User: The target is a DNA-binding helix-turn-helix protein from Leptospira: MKEKIEKILVKFELTQKALAQRIGVSQGNISDLFKGRTKALSFDAIHRLISEFDINPAWLFDIVGDDLMILSPKKIRDKQKKEVVEEFGILGKINTRPVLKEIVHSLVKMNDLKLEKVRVFIKEILS

The starting binder is a nanobody, numbered sequentially along its chain: QVQLVESGGGLVQAGGSLRLSCAASGNISGYYKMGWYRQTPGSQRELVATIIMSPSSPAGNTNYVDSVKGRFTISGDNAKNTVYLQMSSLKPEDTAVYYCNLKLLNRSTDELYNYWGQGTQVTVSS

Here is the predicted structure of the unmutated complex.
């Protein structure tokens, strides 16, 4: 994460203070990342980082190389950004809700037949 | 402190080629941006090309002004802190003083540093 943020600072010619202002975090949050006190930014900060600078999420998470750092064209970029940010939002909610986290850990151990039964049950609850 | 040493400028006929080099020396660590700008008399400096230099991966993430796309190629040698501009299919309008640039963030002071070379003349005759 810190290497990716450093590349963003360099590419866009930003101080840590200026980046913090653009993505709605404290300068201390950016500084803590570089000092090794934290390993990542919050999901909301990552969402803003992607949207403010048109960052390719696949680049940000080491799936593609530096030549694909920026999304293009804009229409495809906006769709891809929404999908990735949604998935990260779900992961964050799971991790902050202990009952939900327990349920998810149980679900990943199930075969597809059991998962289908769970899907039907969930649909009944939500109705 | 950072010093930049440029080379490779000169006089060339239209359609010809030149290769500019810029070697950076001094206390450089982390990621930094190098590039080339150019200036004609009476005008502001214009970006030509930039590249991100890296201690741990190949130099990359290049950017070009539209007027040089397909004709100029920027590349870097991270081990030597050196950037190159390969200029091909040169036109009289490419005539300018070409300046090497290095931009660096000092993370301790949260300050951007901006270093310039002395410039090298490129002249393209028709």
């Amino acid at each position: 994460m810190k290497e990716k943020i450093e590349k963003i600072l360099v590419k866009f010619e930003l101080t840590q203070k200026a980046l913090a202002q653009r993505i709605g975090v404290s300068q201390g949050n950016i500084s803590d990342l570089f000092k090794g006190r934290t390993k990542a930014l919050s999901f909301d900060a990552i969402h803003r980082l992607i949207s403010e600078f048109d960052i390719n999420p696949a680049w940000l998470f080491d799936i593609v190389g530096d030549d694909l750092m920026i999304l293009s064209p804009k229409k495809i970029r906006d769709k891809q950004k929404k999908e990735v940010v949604e998935e990260f939002g779900i992961l964050g909610k799971i991790n902050t809700r202990p009952v939900l986290k327990e349920i998810v850990h149980s679900l990943v151990k199930m075969n597809d037949l059991k998962l289908e039964k769970v899907r039907v049950f969930i649909k009944e609850i939500l109705s | 402190q950072v010093q930049l040493v440029e080379s490779g400028g000169g006089l060339v006929q239209a359609g010809g080629s030149l290769r500019l080099s810029c070697a950076a020396s001094g206390n450089i660590s982390g990621y930094y941006k190098m590039g080339w700008y150019r200036q004609t008399p009476g005008s502001q400096r214009e970006l030509v090309a930039t590249i991100i230099m890296s201690p741990s991966s190949p130099a990359g993430n290049t950017n070009y002004v539209d007027s040089v796309k397909g004709r100029f190629t920027i590349s870097g040698d991270n081990a030597k802190n050196t950037v190159y501009l390969q200029m091909s299919s040169l036109k009289p309008e490419d005539t300018a003083v070409y300046y090497c640039n290095l931009k660096l963030l000092n993370r301790s002071t949260d300050e951007l540093y901006n270093y310039w070379g002395q410039g090298t003349q490129v002249t393209v005759s028709s």

Expert: All structures and binding outcomes here are computer predictions rather than measurements.

User: What does the binder mutation R107Q do?

Expert: Arg107, in CDR3, forms a salt bridge with the target's Glu6, rests against its Phe34 and makes a backbone hydrogen bond to its Gln16. Predicted binding is about unchanged, so the starting design remains the template, the best design so far. Glutamine keeps contact with Phe34 and hydrogen-bonds to Gln16, suggesting that the salt bridge is dispensable.

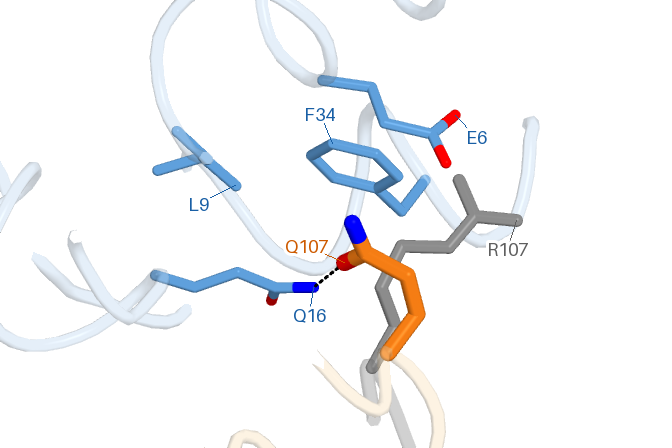
R107Q, with the old side chain gray, the new one orange, and target Glu6, Leu9, Gln16 and Phe34 blue. Dashes in these pictures mark polar contacts in a single prediction; the text counts only contacts that most of the models share.

User: What about Y31F+L112Y?

Expert: Tyr31 in CDR1 lies against target Glu3, Glu6 and Lys7, its backbone bonded to Glu6, while Leu112 in CDR3 covers target Glu13, Leu14 and Thr15. The modelled interface holds steady, and the template stays. Phe31 keeps the same contacts, and Tyr112 adds hydrogen bonds to the target backbone at Leu9 and Leu14, without evident net benefit.

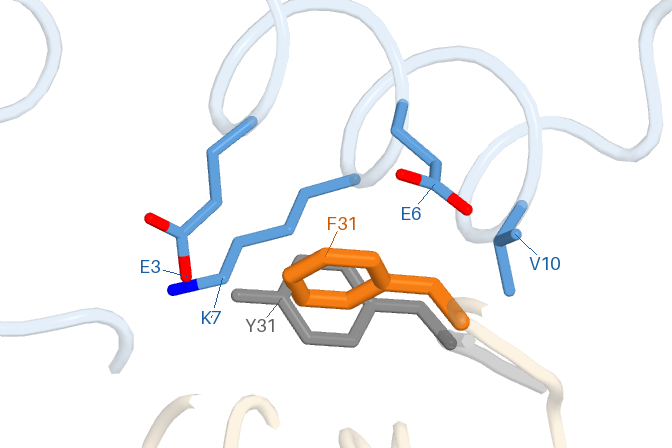
Y31F beside target Glu3, Glu6, Lys7 and Val10.

User: And P55R?

Expert: Pro55 in CDR2 has no lasting contact with the target. Predicted binding stays level, so the mutation is left behind. Arginine finds no steady partner either, which probably explains why.

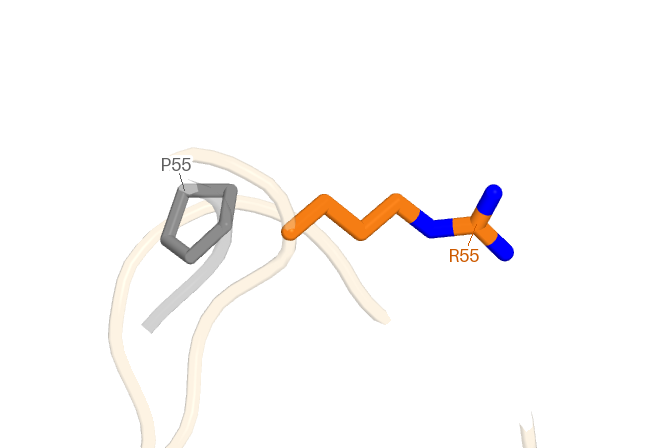
P55R, with no target residue near enough to draw.

User: How does R107L fare?

Expert: It replaces the arginine that touches target Glu6, Gln16 and Phe34. The mutation is predicted to boost binding and enters the template. Leucine gives up the salt bridge but sits against Glu6 and Phe34, keeping the backbone bond to Gln16. A compact nonpolar side chain probably suits the aromatic ring better than a long charged one.

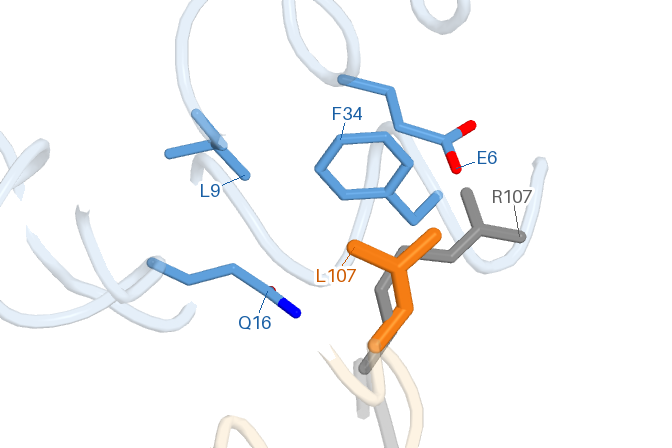
R107L beside target Glu6, Leu9, Gln16 and Phe34.

User: What happens with Y31V?

Expert: In this template, Tyr31 touches target Glu6 and Lys7, with a backbone bond to Glu6. The modelled interface improves, and Val31 is carried forward. Valine keeps those contacts and adds target Val10. In CDR2, Ser56 gains hydrogen bonds to target Glu3 and Lys7, and Ser57 to target Asp66. The smaller side chain may let both loops settle closer.

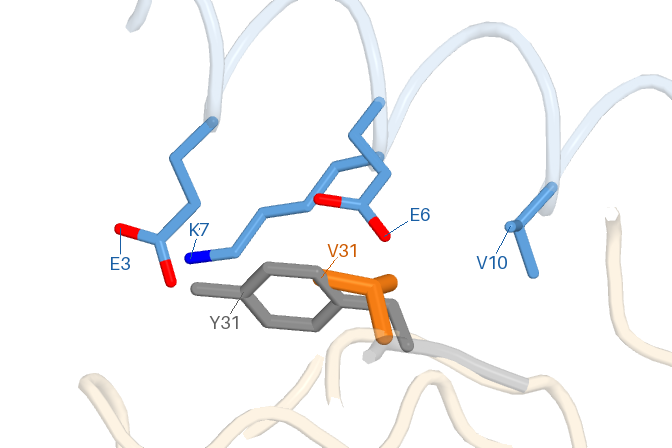
Y31V with target Glu3, Glu6, Lys7 and Val10.

User: What does V31K do?

Expert: Val31 nestles among target Glu6, Lys7 and Val10. Lysine is predicted to diminish binding sharply, so valine stays. The binder cannot be placed reliably, leaving no contacts to interpret, though a long, positive side chain may fit poorly beside Lys7.

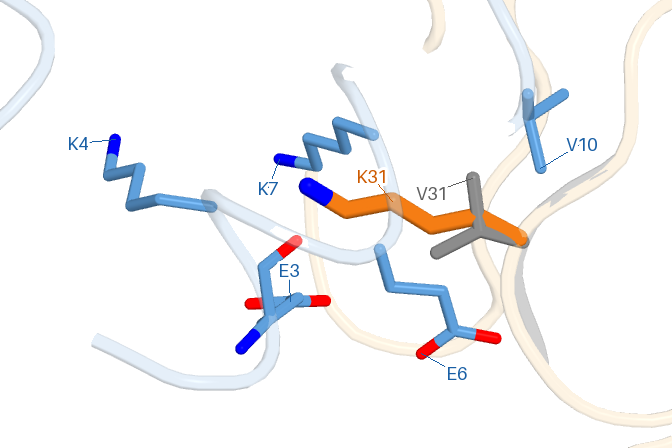
V31K laid onto the template's pose, near target Glu6, Lys7 and Val10.

User: And V31H+D110Y?

Expert: Besides that same valine, this round changes Asp110 in CDR3. It touches target Thr15 and Gln16, and hydrogen-bonds to target Gln27 and the backbone of Gln16 and Lys17. The modelled interface deteriorates severely, and the template stands. No trustworthy binding arrangement emerges. Histidine could crowd its site, or tyrosine could break the aspartate's bonds, but their effects cannot be separated.

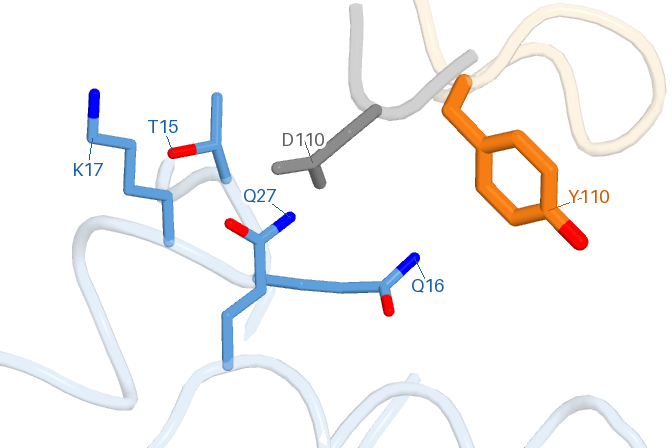
D110Y laid onto the template's pose, near target Thr15, Gln16, Lys17 and Gln27.

User: What comes of K103Y+L107N?

Expert: Lys103 in CDR3 forms a salt bridge with target Glu13, and Leu107 leans on target Glu6 and Phe34. Together the mutations are predicted to diminish binding greatly, and neither is kept. Tyr103 touches Glu13 without pairing charges, while Asn107 hydrogen-bonds to Glu6 and still meets Phe34. Binder Ile52 also loses target Val10. The missing salt bridge, the added polarity beside Phe34, or both may be responsible.

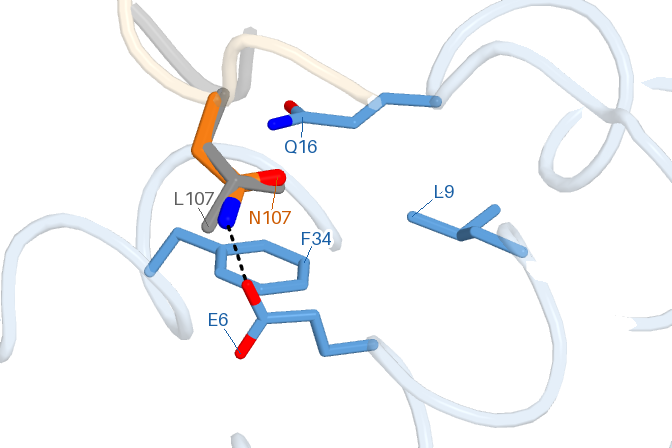
L107N beside target Glu6, Leu9, Gln16 and Phe34.

User: How about V31I?

Expert: Val31 contacts target Glu6, Lys7 and Val10, and isoleucine is one carbon larger. The modelled interface deteriorates sharply, so the template keeps valine. Isoleucine reaches the same residues, but the binder shifts, losing the bonds from Ser56 to target Lys7 and from Ser57 to target Asp66. Exact shape seems to matter here, beyond being nonpolar.

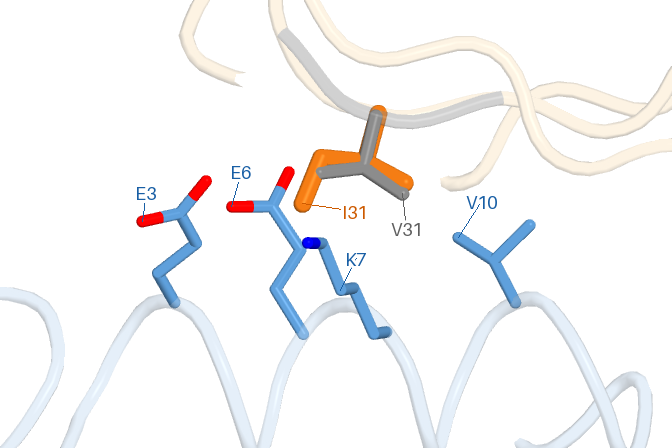
V31I among target Glu3, Glu6, Lys7 and Val10.

User: What does I52L+L104R give?

Expert: Ile52 in CDR2 rests on target Val10 and Lys11, whereas Leu104 in CDR3 has no stable target contact. The pair is predicted to boost binding, and both join the template. Leu52 additionally reaches target Lys7, while Arg104 finds no steady partner. Leucine's different branching may fit the helix better, but an indirect effect of Arg104 is also possible, so neither earns the credit alone.

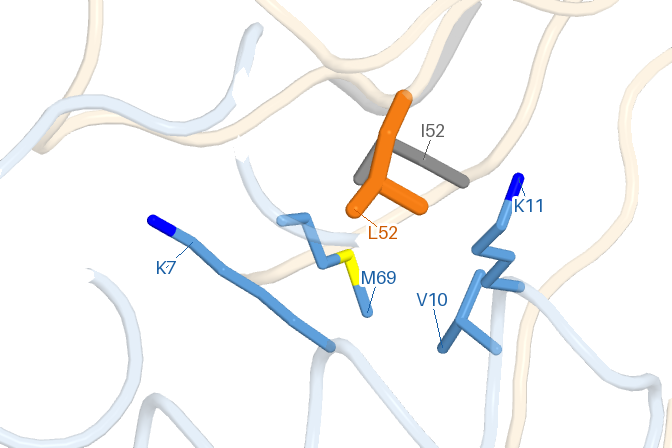
I52L with target Lys7, Val10, Lys11 and Met69.

User: And S56Y?

Expert: Ser56 hydrogen-bonds to target Glu3 and Lys7. The modelled interface is about as good as before, and serine stays. Tyrosine lies against Glu3 and bonds to target Glu6 instead, while the binder's framework residue Asn61 gains a backbone bond to target Asp67. It looks like an even trade.

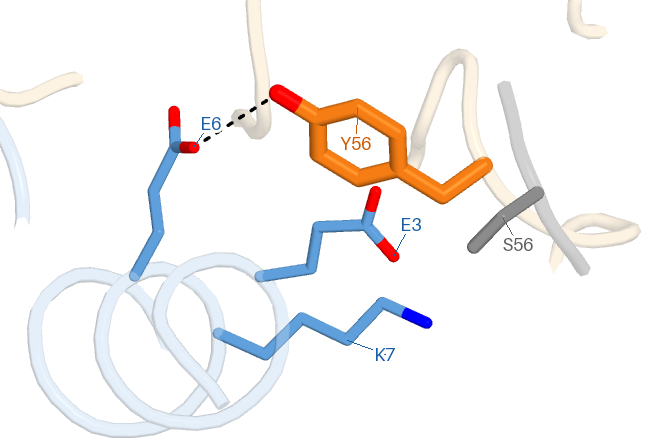
S56Y near target Glu3, Glu6 and Lys7.

User: What is the effect of L107F?

Expert: Leu107 touches target Glu6 and Phe34, with its backbone bonded to target Gln16. Phenylalanine is predicted to diminish binding and is not adopted. It keeps these interactions and also presses against target Leu9 and Gln16, so the contacts alone do not explain the loss. The rigid ring may fit less comfortably than leucine.

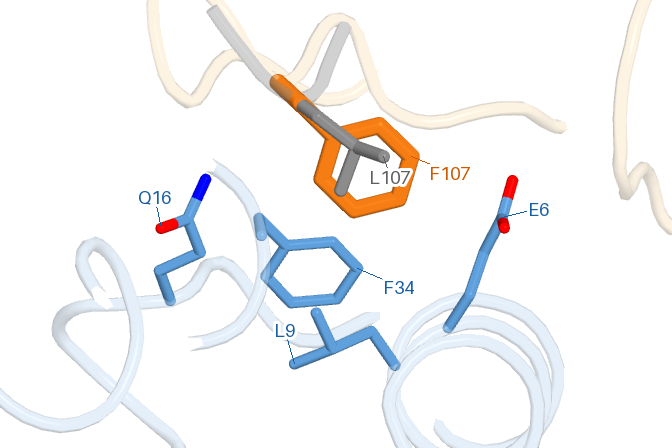
L107F among target Glu6, Leu9, Gln16 and Phe34.

User: And L107D?

Expert: This replaces the same leucine beside target Glu6 and Phe34. The modelled interface deteriorates greatly, leaving the template as it is. Asp107 holds no steady contact, and binder Leu112 loses target Leu14 and Thr15. A short, negative side chain is probably repelled by Glu6 and offers Phe34 little nonpolar surface.

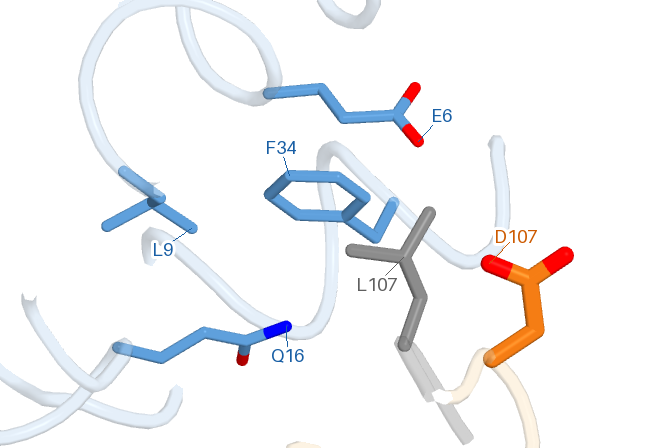
L107D with target Glu6, Leu9, Gln16 and Phe34.

User: How does S56N+L105V turn out?

Expert: Ser56 bonds to target Glu3 and Lys7, and Leu105 in CDR3 touches target Leu9. Predicted binding hardly moves, so neither mutation is retained. Asn56 bonds only to Glu3, Val105 meets both Leu9 and target Val10, and binder Leu52 loses Lys7. Gains and losses may cancel.

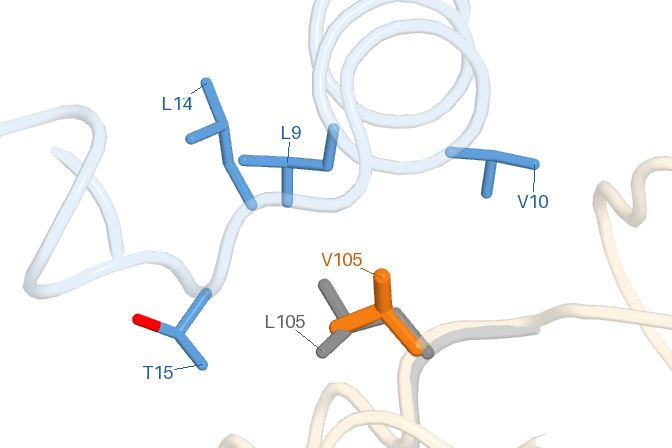
L105V beside target Leu9, Val10, Leu14 and Thr15.

User: What about S54Y?

Expert: Ser54 in CDR2 only grazes target Glu3, Lys7 and Asp66. With tyrosine the modelled interface deteriorates, and serine remains. The ring settles against Lys7, but binder Leu52 loses that residue and binder Ser56 loses its bond to Glu3. The added bulk appears to displace useful neighbors.

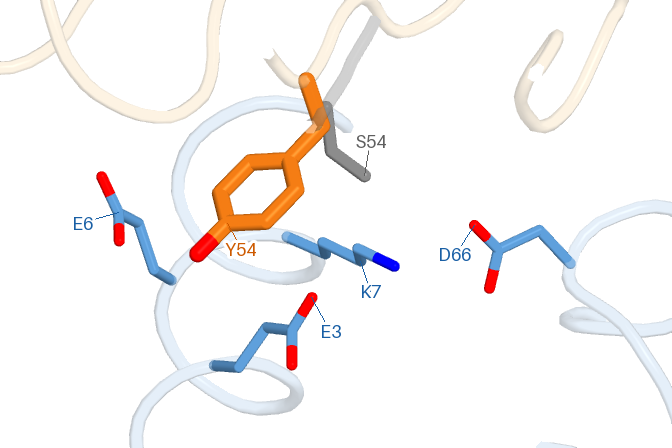
S54Y near target Glu3, Glu6, Lys7 and Asp66.

User: What happens with V31Y+L107K?

Expert: Val31 sits against target Glu6, Lys7 and Val10, and Leu107 against target Glu6 and Phe34. This round is predicted to diminish binding steeply, and the template is unchanged. Tyr31 lacks the Val10 contact and the backbone bond to Glu6, although Lys107 forms a salt bridge with Glu6. Both mutations remove residues favored in earlier rounds, so both probably contribute.

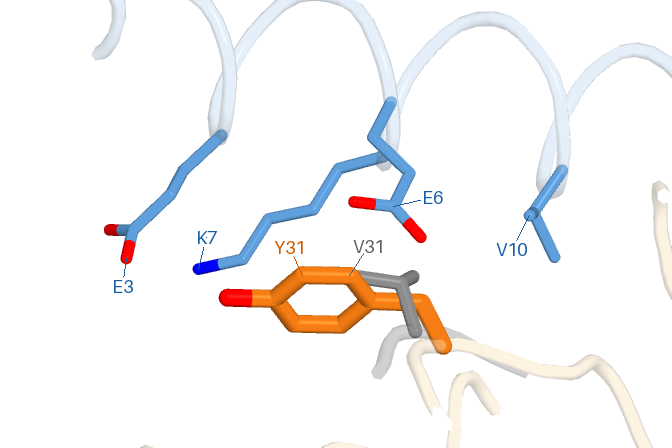
V31Y beside target Glu3, Glu6, Lys7 and Val10.

User: Which design is best overall?

Expert: The template carrying Y31V+I52L+L104R+R107L is predicted to bind far better than the start, though confidence in its modelled interface is moderate. Its sequence is: QVQLVESGGGLVQAGGSLRLSCAASGNISGVYKMGWYRQTPGSQRELVATILMSPSSPAGNTNYVDSVKGRFTISGDNAKNTVYLQMSSLKPEDTAVYYCNLKRLNLSTDELYNYWGQGTQVTVSS

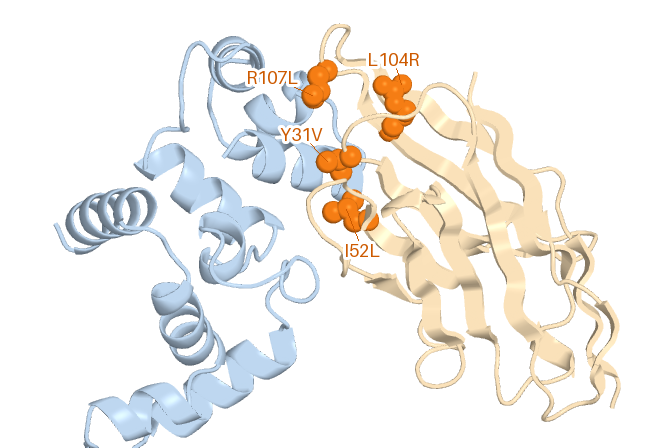
The whole final complex, with the target pale blue, the binder pale orange and the side chains that differ from the start as orange spheres.

User: What does this target want from a binder?

Expert: The predictions favor closely fitting aliphatic side chains: valine at binder position 31, against target Glu6, Lys7 and Val10, and leucine at 107, against target Glu6 and Phe34. Leucine at 52, over target Lys7, Val10 and Lys11, is supported only together with binder Arg104.

Polar contacts surround these. Binder Lys33 and Lys103 pair with target Glu13, and binder Asp110 bonds to target Gln16, Lys17 and Gln27. Binder Ser56, Ser57 and Asn61 reach target Glu3, Lys7, Lys11 and Asp66 between them. How much each contributes is not established. Positions 55, 56, 105 and 112 appear to tolerate the substitutions tried.

The predictions argue against anything larger than valine at 31, even isoleucine, against charged, polar or aromatic replacements for Leu107, especially aspartate, and against a bulky ring at 54. At these sites they favor fit over extra contacts or a salt bridge to target Glu6.